# A nanobody against an alpha/beta hydrolase, mutation by mutation

The starting design is a 119-residue nanobody (VHH) that sits across helices and loops of its target, an alpha/beta hydrolase family protein from Pseudomonadota.

Target sequence: MGGLGIQQALADAPARVQALVGVTPVPADGFAFDDAGWAFFSSAARDAAVRRAILDLTTGNRLTGVWLDAMVKSSLTHSDVEAFDAYLTAWAKTSIVERIQGQTLPVLVVAGEHDGAVSVETCKTTWLQHYPNARLEVMANAGHYPMDETPVALATVIEKFLREAVAA

Starting design: EVQLLESGGGLVQPGGSLRLSCAASGRDIDNFLVAWFRQAPGKERELVSEIGIFGGIPYADSVKGRFTISRDNSKNTLYLQMNSLKPEDTAVYYCNARRYYRGRRYDYWGQGTLVTVSS

The predicted pose of the binder on its target:
């Protein structure tokens, strides 16, 4: 969700942005879904079991039930049904590719090794093609949520990148 | 164990169309990420398009609007419809199926089918 919003801000005010970091970022041209995938995702606004299934699949079916239950609880606490539906629609249906191509600022893309929703291959084909100064970090032992799965490793990668990007 | 077999490649004139098929056997791949990659002579293999685990479909910029990836889970088959073909589309096209499950990556490839776009 955040990757698209950050690109929209960059397109609107490019001189103010020194660097970008995208953690498991959705491509600027959005994400097409088939009808079955859309129905499944959109039902998550009203169904904790669907939210749990999405978390399990997007992290490679490799995390414990206790972790999944905690993440479902956090998701329900921090979003309501109407907000969830609005973010999902914006995430899936918005494209700004023509407005952002050619930006030369440093970009870090972080992809989880086990992410089935936004794959390493997708990041290479989209983000690394759209931003000439983009680099990719594949986060070991993480799926779609490195901020919850491997937070220390993620912070380390981001801090190193920002230090290099600012010092240049 | 999954075996992937591509078919439908061949020689076609610029502006023409081809439909590639990839038949999977050994097990159902409906829970896999499925993709078409291609490799032109002297180039690195590149992703053409993939269908993610929830049906999300990214396309390479060079093929967007001309190529359509699809799957038929009842036939355990992946397709690539290629329209408005250009000489730059000449490559070996590979079918790919990947799954991440319980800390393991399962990664299966076909042997490829050649597509040549030439006058």
């Amino acid at each position: 969700m955040g990757g698209l919003g950050i690109q929209q801000a960059l397109a609107d005010a490019p001189a103010r942005v020194q660097a970008l970091v995208g953690v498991t970022p959705v491509p600027a041209d959005g994400f097409a879904f088939d009808d079955a995938g859309w129905a499944f995702f959109s039902s998550a606004a009203r169904d904790a079991a669907v939210r749990r299934a999405i978390l399990d699949l997007t992290t490679g079916n490799r995390l414990t039930g206790v972790w999944l239950d905690a993440m479902v609880k956090s998701s329900l606490t921090h979003s309501d049904v109407e907000a969830f539906d609005a973010y999902l629609t914006a995430w899936a249906k918005t494209s700004i590719v023509e407005r952002i191509q050619g930006q030369t600022l440093p970009v870090l893309v972080v992809a989880g090794e086990h992410d089935g929703a936004v794959s390493v291959e997708t990041c290479k084909t989209t983000w690394l093609q759209h931003y000439p100064n983009a680099r990719l970090e594949v986060m070991a032992n993480a799926g779609h949520y490195p901020m919850d799965e491997t937070p220390v490793a993620l912070a380390t990668v981001i801090e190193k990148f920002l230090r290099e990007a600012v010092a240049a | 164990e999954v075996q992937l077999l591509e078919s439908g490649g061949g020689l076609v004139q610029p502006g023409g169309s081809l439909r590639l098929s990839c038949a999977a056997s050994g097990r159902d791949i409906d829970n896999f990420l499925v993709a078409w990659f291609r490799q032109a002579p002297g180039k690195e293999r590149e992703l053409v398009s993939e269908i993610g685990i929830f049906g999300g479909i990214p396309y390479a910029d060079s093929v967007k609007g001309r190529f359509t990836i699809s799957r038929d889970n009842s036939k355990n088959t992946l397709y690539l419809q290629m329209n408005s073909l250009k000489p730059e589309d000449t490559a070996v096209y590979y079918c790919n199926a990947r799954r991440y499950y319980r800390g393991r990556r399962y990664d299966y490839w076909g042997q490829g089918t050649l597509v040549t776009v030439s006058s």

Numbering runs sequentially along each chain, with no antibody scheme. Every structure and outcome here is a computed prediction, with no laboratory measurement behind it.

The binder's CDR2 loop sets Phe54 against a largely hydrophobic target patch and hydrogen bonds to the backbone of target Ala32 and Asp34. CDR3 reaches target Gly60, Asn61, His114 and Glu121, CDR1 touches target Gly116, and the framework adds further contacts. Each mutant is made from, and compared with, the working design, meaning the best so far. Its mutations carry forward only if it improves on that design.

## CDR2 packing and CDR3 charges

Binder Pro58, in CDR2, rests against target Phe31 and Thr122. Does p.Pro58Val compromise predicted recognition of the target?

Result: No, recognition is predicted to improve, and Val58 joins the working design. Valine touches the same residues, so the contacts do not explain the gain. Removing proline's ring may let the backbone settle more comfortably.

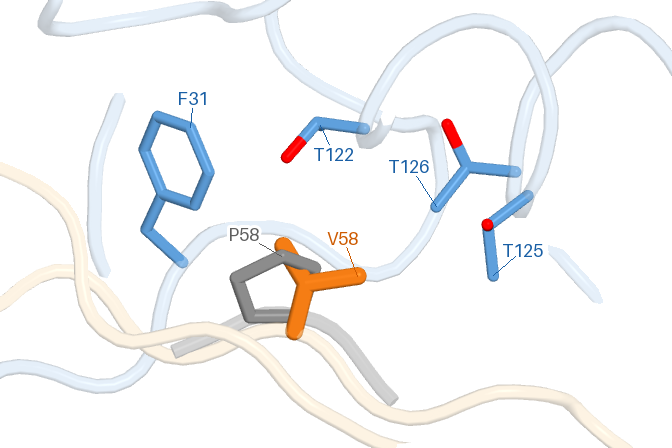
The p.Pro58Val site, with the old side chain gray, the new one orange, and target Phe31, Thr122, Thr125 and Thr126 blue. In every panel, a dashed line is a polar contact in that particular model; the text counts only contacts that most of the models share.

Binder Ile53, in CDR2, lies against target Leu57 and Gly116 and shares a backbone hydrogen bond with the latter. What happens to predicted binding in the p.Ile53Phe mutant?

Result: It likely goes down. Phe53 keeps both packing partners but lacks the hydrogen bond, and CDR3 contacts shift. A rigid aromatic ring may fit this spot poorly.

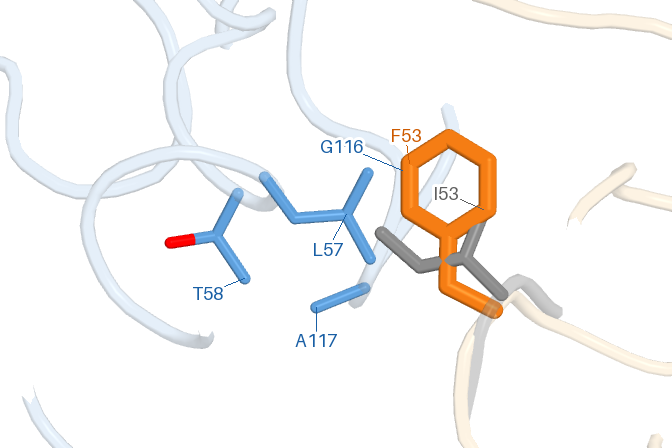
The p.Ile53Phe site beside target Leu57, Thr58, Gly116 and Ala117.

In the binder's CDR3, Arg99 grazes target Asn61, Gly103 lies near target Arg62, and Arg105 forms a salt bridge with target Glu121. Do p.Arg99Met, p.Gly103Asp and p.Arg105Lys together strengthen modelled binding?

Result: No, modelled binding gets much weaker. Asp103 gains a salt bridge to target Arg62, but Met99 and Lys105 make no lasting contact, and binder Arg98 also loses its bridge to Glu121. Depriving that acid of its arginine partners is a plausible cause, though no mutation is tested alone.

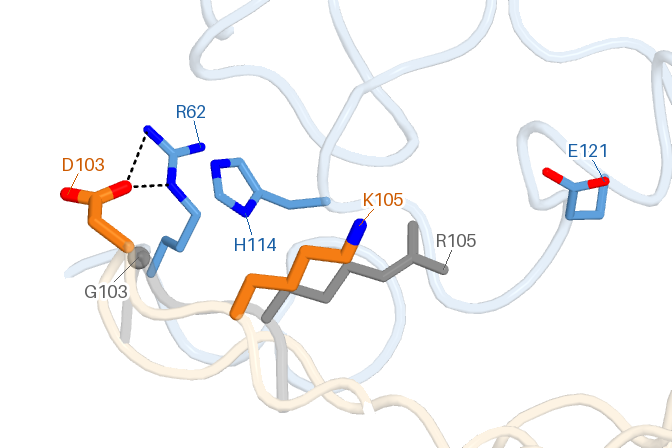
The p.Gly103Asp and p.Arg105Lys sites with target Arg62, His114 and Glu121.

Binder Ile57, in CDR2, meets target Ala32 through packing and a backbone hydrogen bond. True or false: the p.Ile57Leu mutant is predicted to bind less tightly than the working design.

Result: False; predicted binding is roughly equal, and Ile57 stays. Leucine preserves both interactions, as might be expected of so similar a side chain. Binder Asp61 loses its hydrogen bond to target His130 at no evident cost.

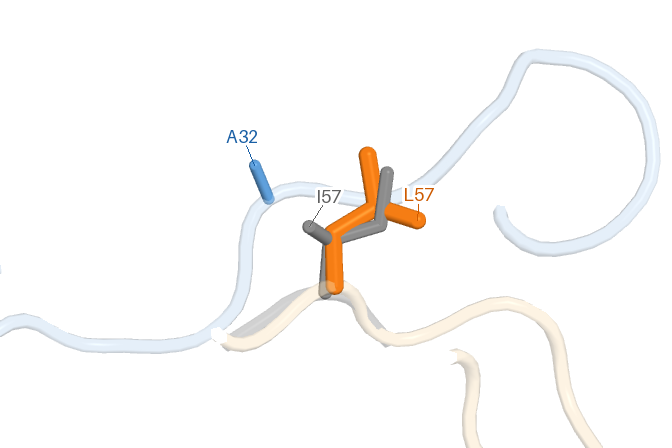
The p.Ile57Leu site next to target Ala32.

Binder Phe54 nestles among target Phe40, Phe41, Ile54, Leu57 and Thr58. In CDR3, Arg102 bonds backbone to backbone with target Gly60, which Gly103 only brushes. Does the mutant with p.Phe54Ile, p.Arg102Leu and p.Gly103Asp gain or lose predicted affinity?

Result: It loses a great deal of predicted affinity, and no reliable bound arrangement emerges. Taking the ring out of the hydrophobic patch is a reasonable suspect, but the CDR3 mutations could contribute.

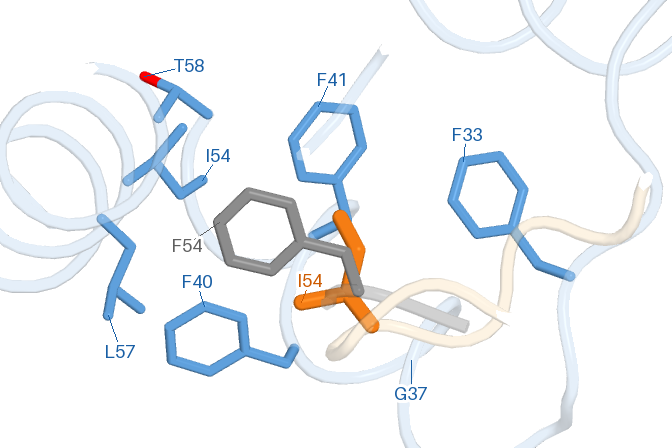
The p.Phe54Ile site, overlaid on the earlier design's pose, with target Phe40, Phe41, Ile54 and Leu57.

In the binder's CDR2, Ile53 contacts target Leu57 and Gly116, and Tyr59 skims target Thr125. Tyr100 of CDR3 covers target His114, Asp115 and Gly116. Do p.Ile53Met, p.Tyr59Ala and p.Tyr100Asp compromise predicted recognition?

Result: Yes, predicted recognition is severely compromised, and the binder cannot be placed with confidence. Asp100 would replace a broad ring with a negative charge near target Glu113 and Asp115. That may be unfavorable, though the three effects cannot be separated.

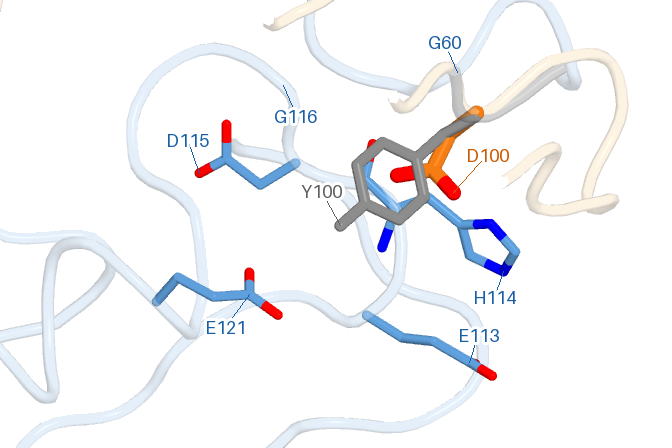
The p.Tyr100Asp site, overlaid on the earlier design's pose, with target Glu113, His114, Asp115 and Gly116.

## CDR1 and the CDR3 tip

Binder Leu33, in CDR1, touches only target Gly116. In CDR2, Ile53 meets target Leu57 and Gly116, and Ile57 pairs with target Ala32. What happens to predicted binding with p.Leu33Phe, p.Ile53Met and p.Ile57Lys?

Result: It likely goes up, and all three mutations enter the working design. Binder Phe33 spreads along the target loop from Asp115 to Ser119. Met53 retains the packing without the backbone bond to Gly116, and Lys57 still holds Ala32. In CDR3, Arg99 and Arg102 gain contacts with target Asn61, while Tyr100 trades target Asp115 and Gly116 for Glu113. Fuller coverage of the loop may help, but the credit belongs to the set.

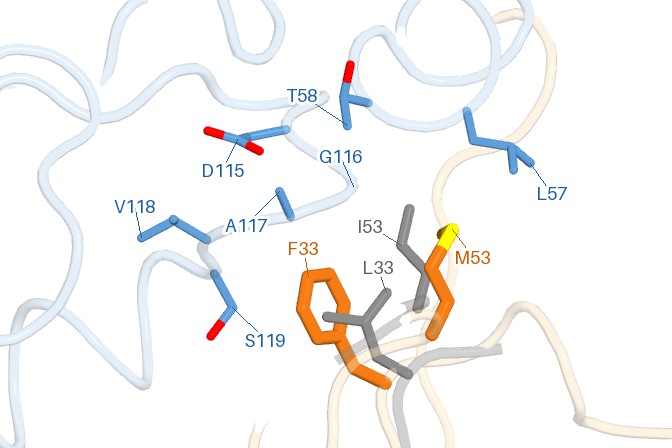
The p.Leu33Phe and p.Ile53Met sites with target Leu57, Thr58 and Asp115 through Ser119.

Binder Asn31, in CDR1, scarcely reaches target Leu57. In CDR3, Tyr101 and Arg102 lean on target Asn61, and Arg102 also bonds to target Gly60. Do p.Asn31Tyr, p.Tyr101His and p.Arg102Gly strengthen modelled binding?

Result: No, modelled binding gets weaker. Tyr31 now presses against Leu57, His101 still meets Asn61, and Gly102 makes backbone hydrogen bonds to Gly60 and Asn61. These additions may fail to repay the lost packing of the arginine, although the other mutations cloud that reading.

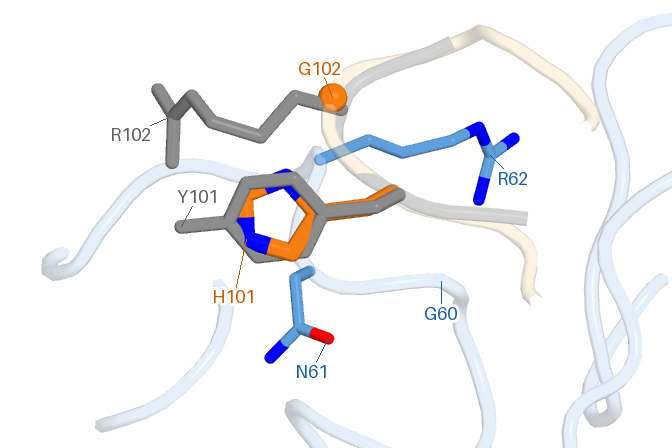
The p.Arg102Gly and p.Tyr101His sites with target Gly60, Asn61 and Arg62.

Binder Arg102 combines a backbone bond to target Gly60 with packing against target Asn61. True or false: the p.Arg102Asn mutant is predicted to bind less tightly than the working design.

Result: True, it is predicted to bind far less tightly. Asn102 hardly reaches either residue. Binder Arg99 also loses its hydrogen bond to Asn61, and binder Phe33 its contact with target Ala117. The long arginine may help seat the CDR3 tip, so even a backbone bond can depend on the side chain.

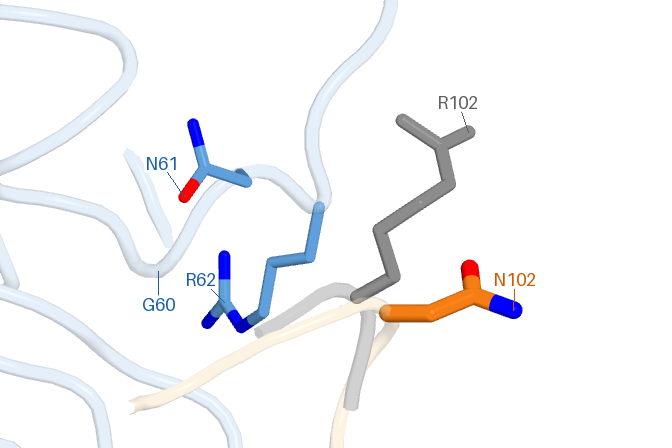
The p.Arg102Asn site beside target Gly60, Asn61 and Arg62.

Binder Glu50, in CDR2, hydrogen bonds to target Ser119 and Thr122 despite the like charge of target Glu121 nearby. Binder Tyr101 and Arg102 hold the target loop around Asn61. Does the mutant with p.Glu50His, p.Tyr101Thr and p.Arg102Tyr gain or lose computed affinity?

Result: Computed affinity falls sharply, with no dependable pose to inspect. Disturbing both polar sites at once may outweigh any relief of charge repulsion.

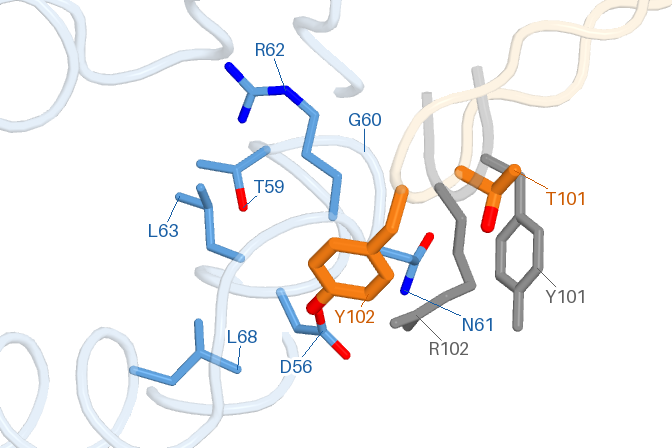
The p.Arg102Tyr and p.Tyr101Thr sites, overlaid on the earlier design's pose, with target Gly60, Asn61 and Arg62.

## Aromatic contacts across the CDRs

Binder Phe54 sits against target Phe40, Phe41, Leu57 and Thr58. Does p.Phe54Tyr compromise predicted recognition?

Result: Yes, predicted recognition suffers greatly, and the mutant finds no convincing placement. Tyrosine adds only a hydroxyl, which suggests that this hydrophobic patch lacks either the room or a hydrogen-bond partner for it.

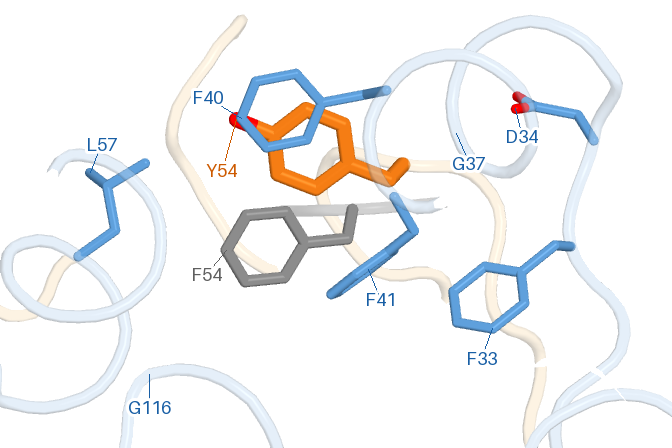
The p.Phe54Tyr site, overlaid on the earlier design's pose, with target Gly37, Phe40, Phe41 and Leu57.

Binder Phe33 covers target Asp115 through Ser119, Gly55 of CDR2 skirts target Ala32 through Asp34, and Arg98 of CDR3 both lies against target Glu121 and pairs with its charge. What happens to predicted binding with p.Phe33Leu, p.Gly55Asn and p.Arg98Lys?

Result: It likely goes down steeply. Leu33 reaches only Gly116, Asn55 remains marginal, and Lys98 keeps the salt bridge without the packing. Binder Arg102 also stops resting on target Asn61. The combined loss of close packing probably matters, even with the charge pair intact.

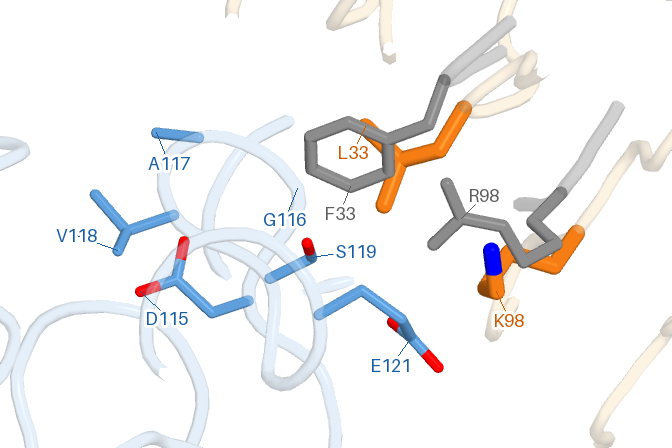
The p.Phe33Leu and p.Arg98Lys sites with target Asp115 through Ser119 and Glu121.

Binder Tyr101, in CDR3, lies against target Asn61. Does p.Tyr101Asp strengthen modelled binding?

Result: No, modelled binding gets much weaker, and the pose is too uncertain to show new contacts. A short, charged aspartate probably cannot replace the ring's broad surface and is costly to strip of water.

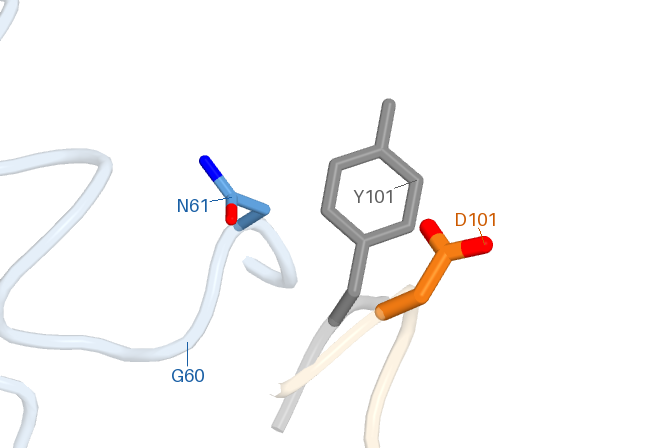
The p.Tyr101Asp site near target Gly60 and Asn61.

The ring of binder Phe54 meets target Phe40, Phe41, Leu57 and Thr58. True or false: the p.Phe54Val mutant is predicted to bind less tightly than the working design.

Result: True, predicted binding is far weaker, with no trustworthy pose. Valine is hydrophobic but probably too short to fill the patch. Together with the tyrosine mutant and the combination containing isoleucine, this points to a need for a nonpolar ring.

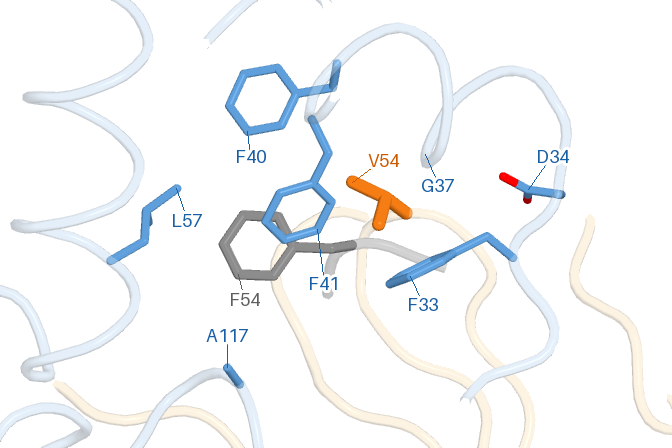
The p.Phe54Val site, overlaid on the earlier design's pose, with target Phe40, Phe41 and Leu57.

## The CDR2 turn and the interface rim

Binder Lys57 touches target Ala32 and hydrogen bonds to it through the backbone. Does the p.Lys57Leu mutant gain or lose predicted affinity?

Result: It loses predicted affinity by a wide margin. Leucine keeps both interactions, so the local contacts do not explain the drop, though binder Arg102 loses its packing against target Asn61. Since leucine and isoleucine fare alike in the earlier background, lysine may offer something both lack, perhaps a charge suited to nearby target Asp34.

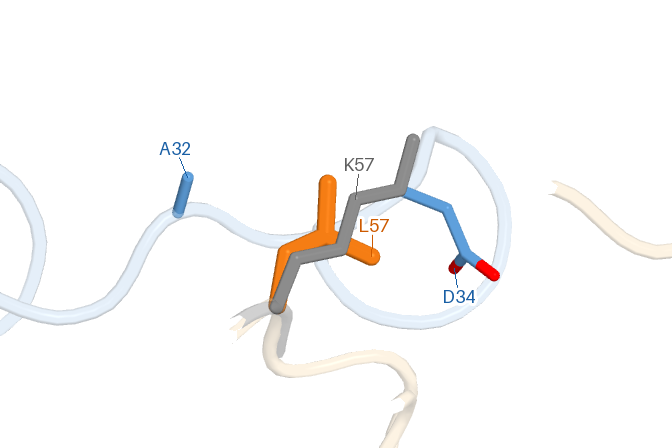
The p.Lys57Leu site with target Ala32 and Asp34.

In the binder's CDR2, Gly55 passes close to target Ala32 through Asp34, Lys57 pairs with target Ala32, and Val58 contacts target Phe31 and Thr122. Do p.Gly55Val, p.Lys57Phe and p.Val58Ser compromise predicted recognition?

Result: Yes, predicted recognition is badly compromised, and no clear binding mode appears. Valine may crowd the turn, phenylalanine removes a charge, and serine offers less nonpolar surface. Any of these could contribute.

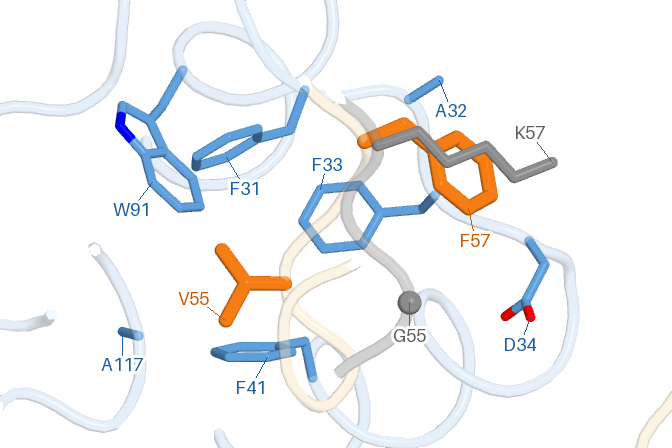
The p.Lys57Phe and p.Gly55Val sites with target Phe31 through Asp34.

Binder Gly52, in CDR2, has no lasting target contact, while binder Gly56 only brushes target Phe31, Ala32 and Phe33. What happens to predicted binding with p.Gly52Asn and p.Gly56Met?

Result: It likely goes up, and both mutations join the working design. Asn52 hydrogen bonds to the backbone of target Ala117, and Met56 settles against target Phe31, Phe33 and Trp91. Each seems to fill unused space with matching chemistry, an amide for polar backbone and a flexible nonpolar chain for aromatic rings. Their separate shares are unknown.

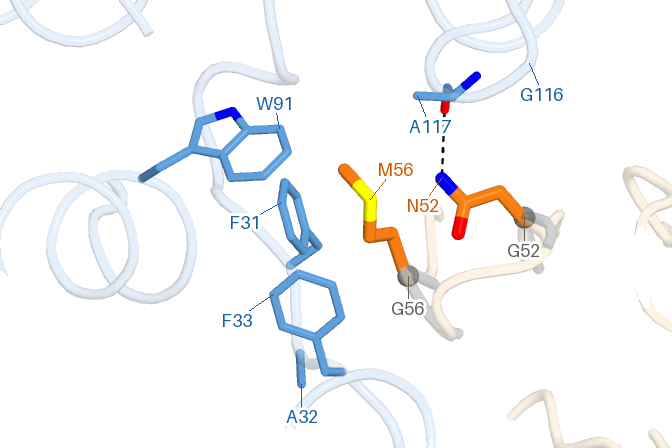
The p.Gly56Met and p.Gly52Asn sites with target Phe31, Phe33, Trp91 and Ala117.

Binder Asp30, in CDR1, makes no persistent contact with the target. Does p.Asp30Thr strengthen modelled binding?

Result: No, modelled binding stays about the same, and Asp30 remains. Threonine does not engage the target either, which probably explains the indifference.

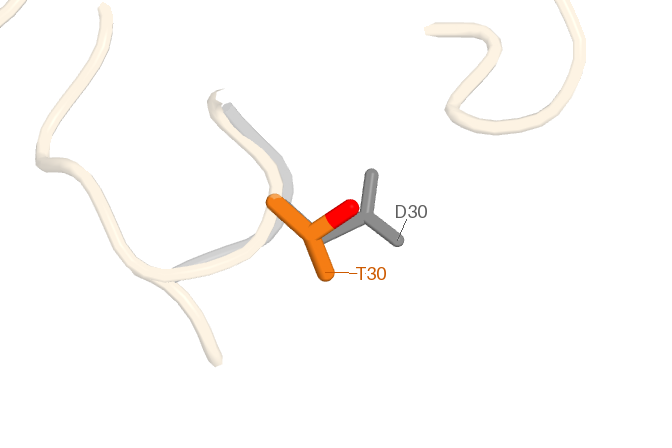
The p.Asp30Thr site, with no target residue close enough to draw.

## The interface as a whole

The best design carries p.Leu33Phe, p.Gly52Asn, p.Ile53Met, p.Gly56Met, p.Ile57Lys and p.Pro58Val. It is predicted to bind far better than the starting design, with moderate confidence in its modelled interface.

Final design: EVQLLESGGGLVQPGGSLRLSCAASGRDIDNFFVAWFRQAPGKERELVSEINMFGMKVYADSVKGRFTISRDNSKNTLYLQMNSLKPEDTAVYYCNARRYYRGRRYDYWGQGTLVTVSS

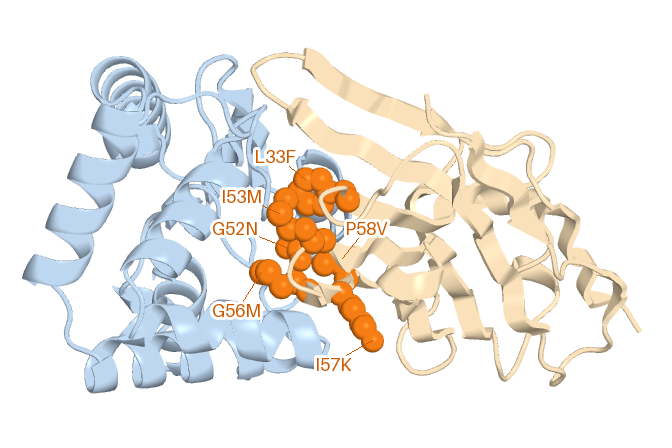
The whole final complex, with the target pale blue, the binder pale orange and side chains that differ from the start as orange spheres.

The predictions favor a binder anchored through CDR2, with Phe54 against target Phe40 and Phe41 and a compact valine at binder position 58. Binder Asn52 and Met56 are favored as a pair, bonding to backbone and packing among aromatic rings. So is the trio of binder Phe33, spread over the target loop around Gly116, flexible Met53 and positively charged Lys57.

In CDR3, the predictions favor aromatic Tyr101 and long Arg102 beside target Gly60 and Asn61. Combined mutants give less direct support for keeping binder Arg98 and Arg105 near target Glu121, binder Tyr100 over target His114, and binder Glu50 bonded to target Ser119 and Thr122.

On the binder, the predictions argue against shrinking Phe54 or giving it a hydroxyl, placing phenylalanine at position 53, exchanging Lys57 for leucine, and putting short polar side chains at positions 101 and 102.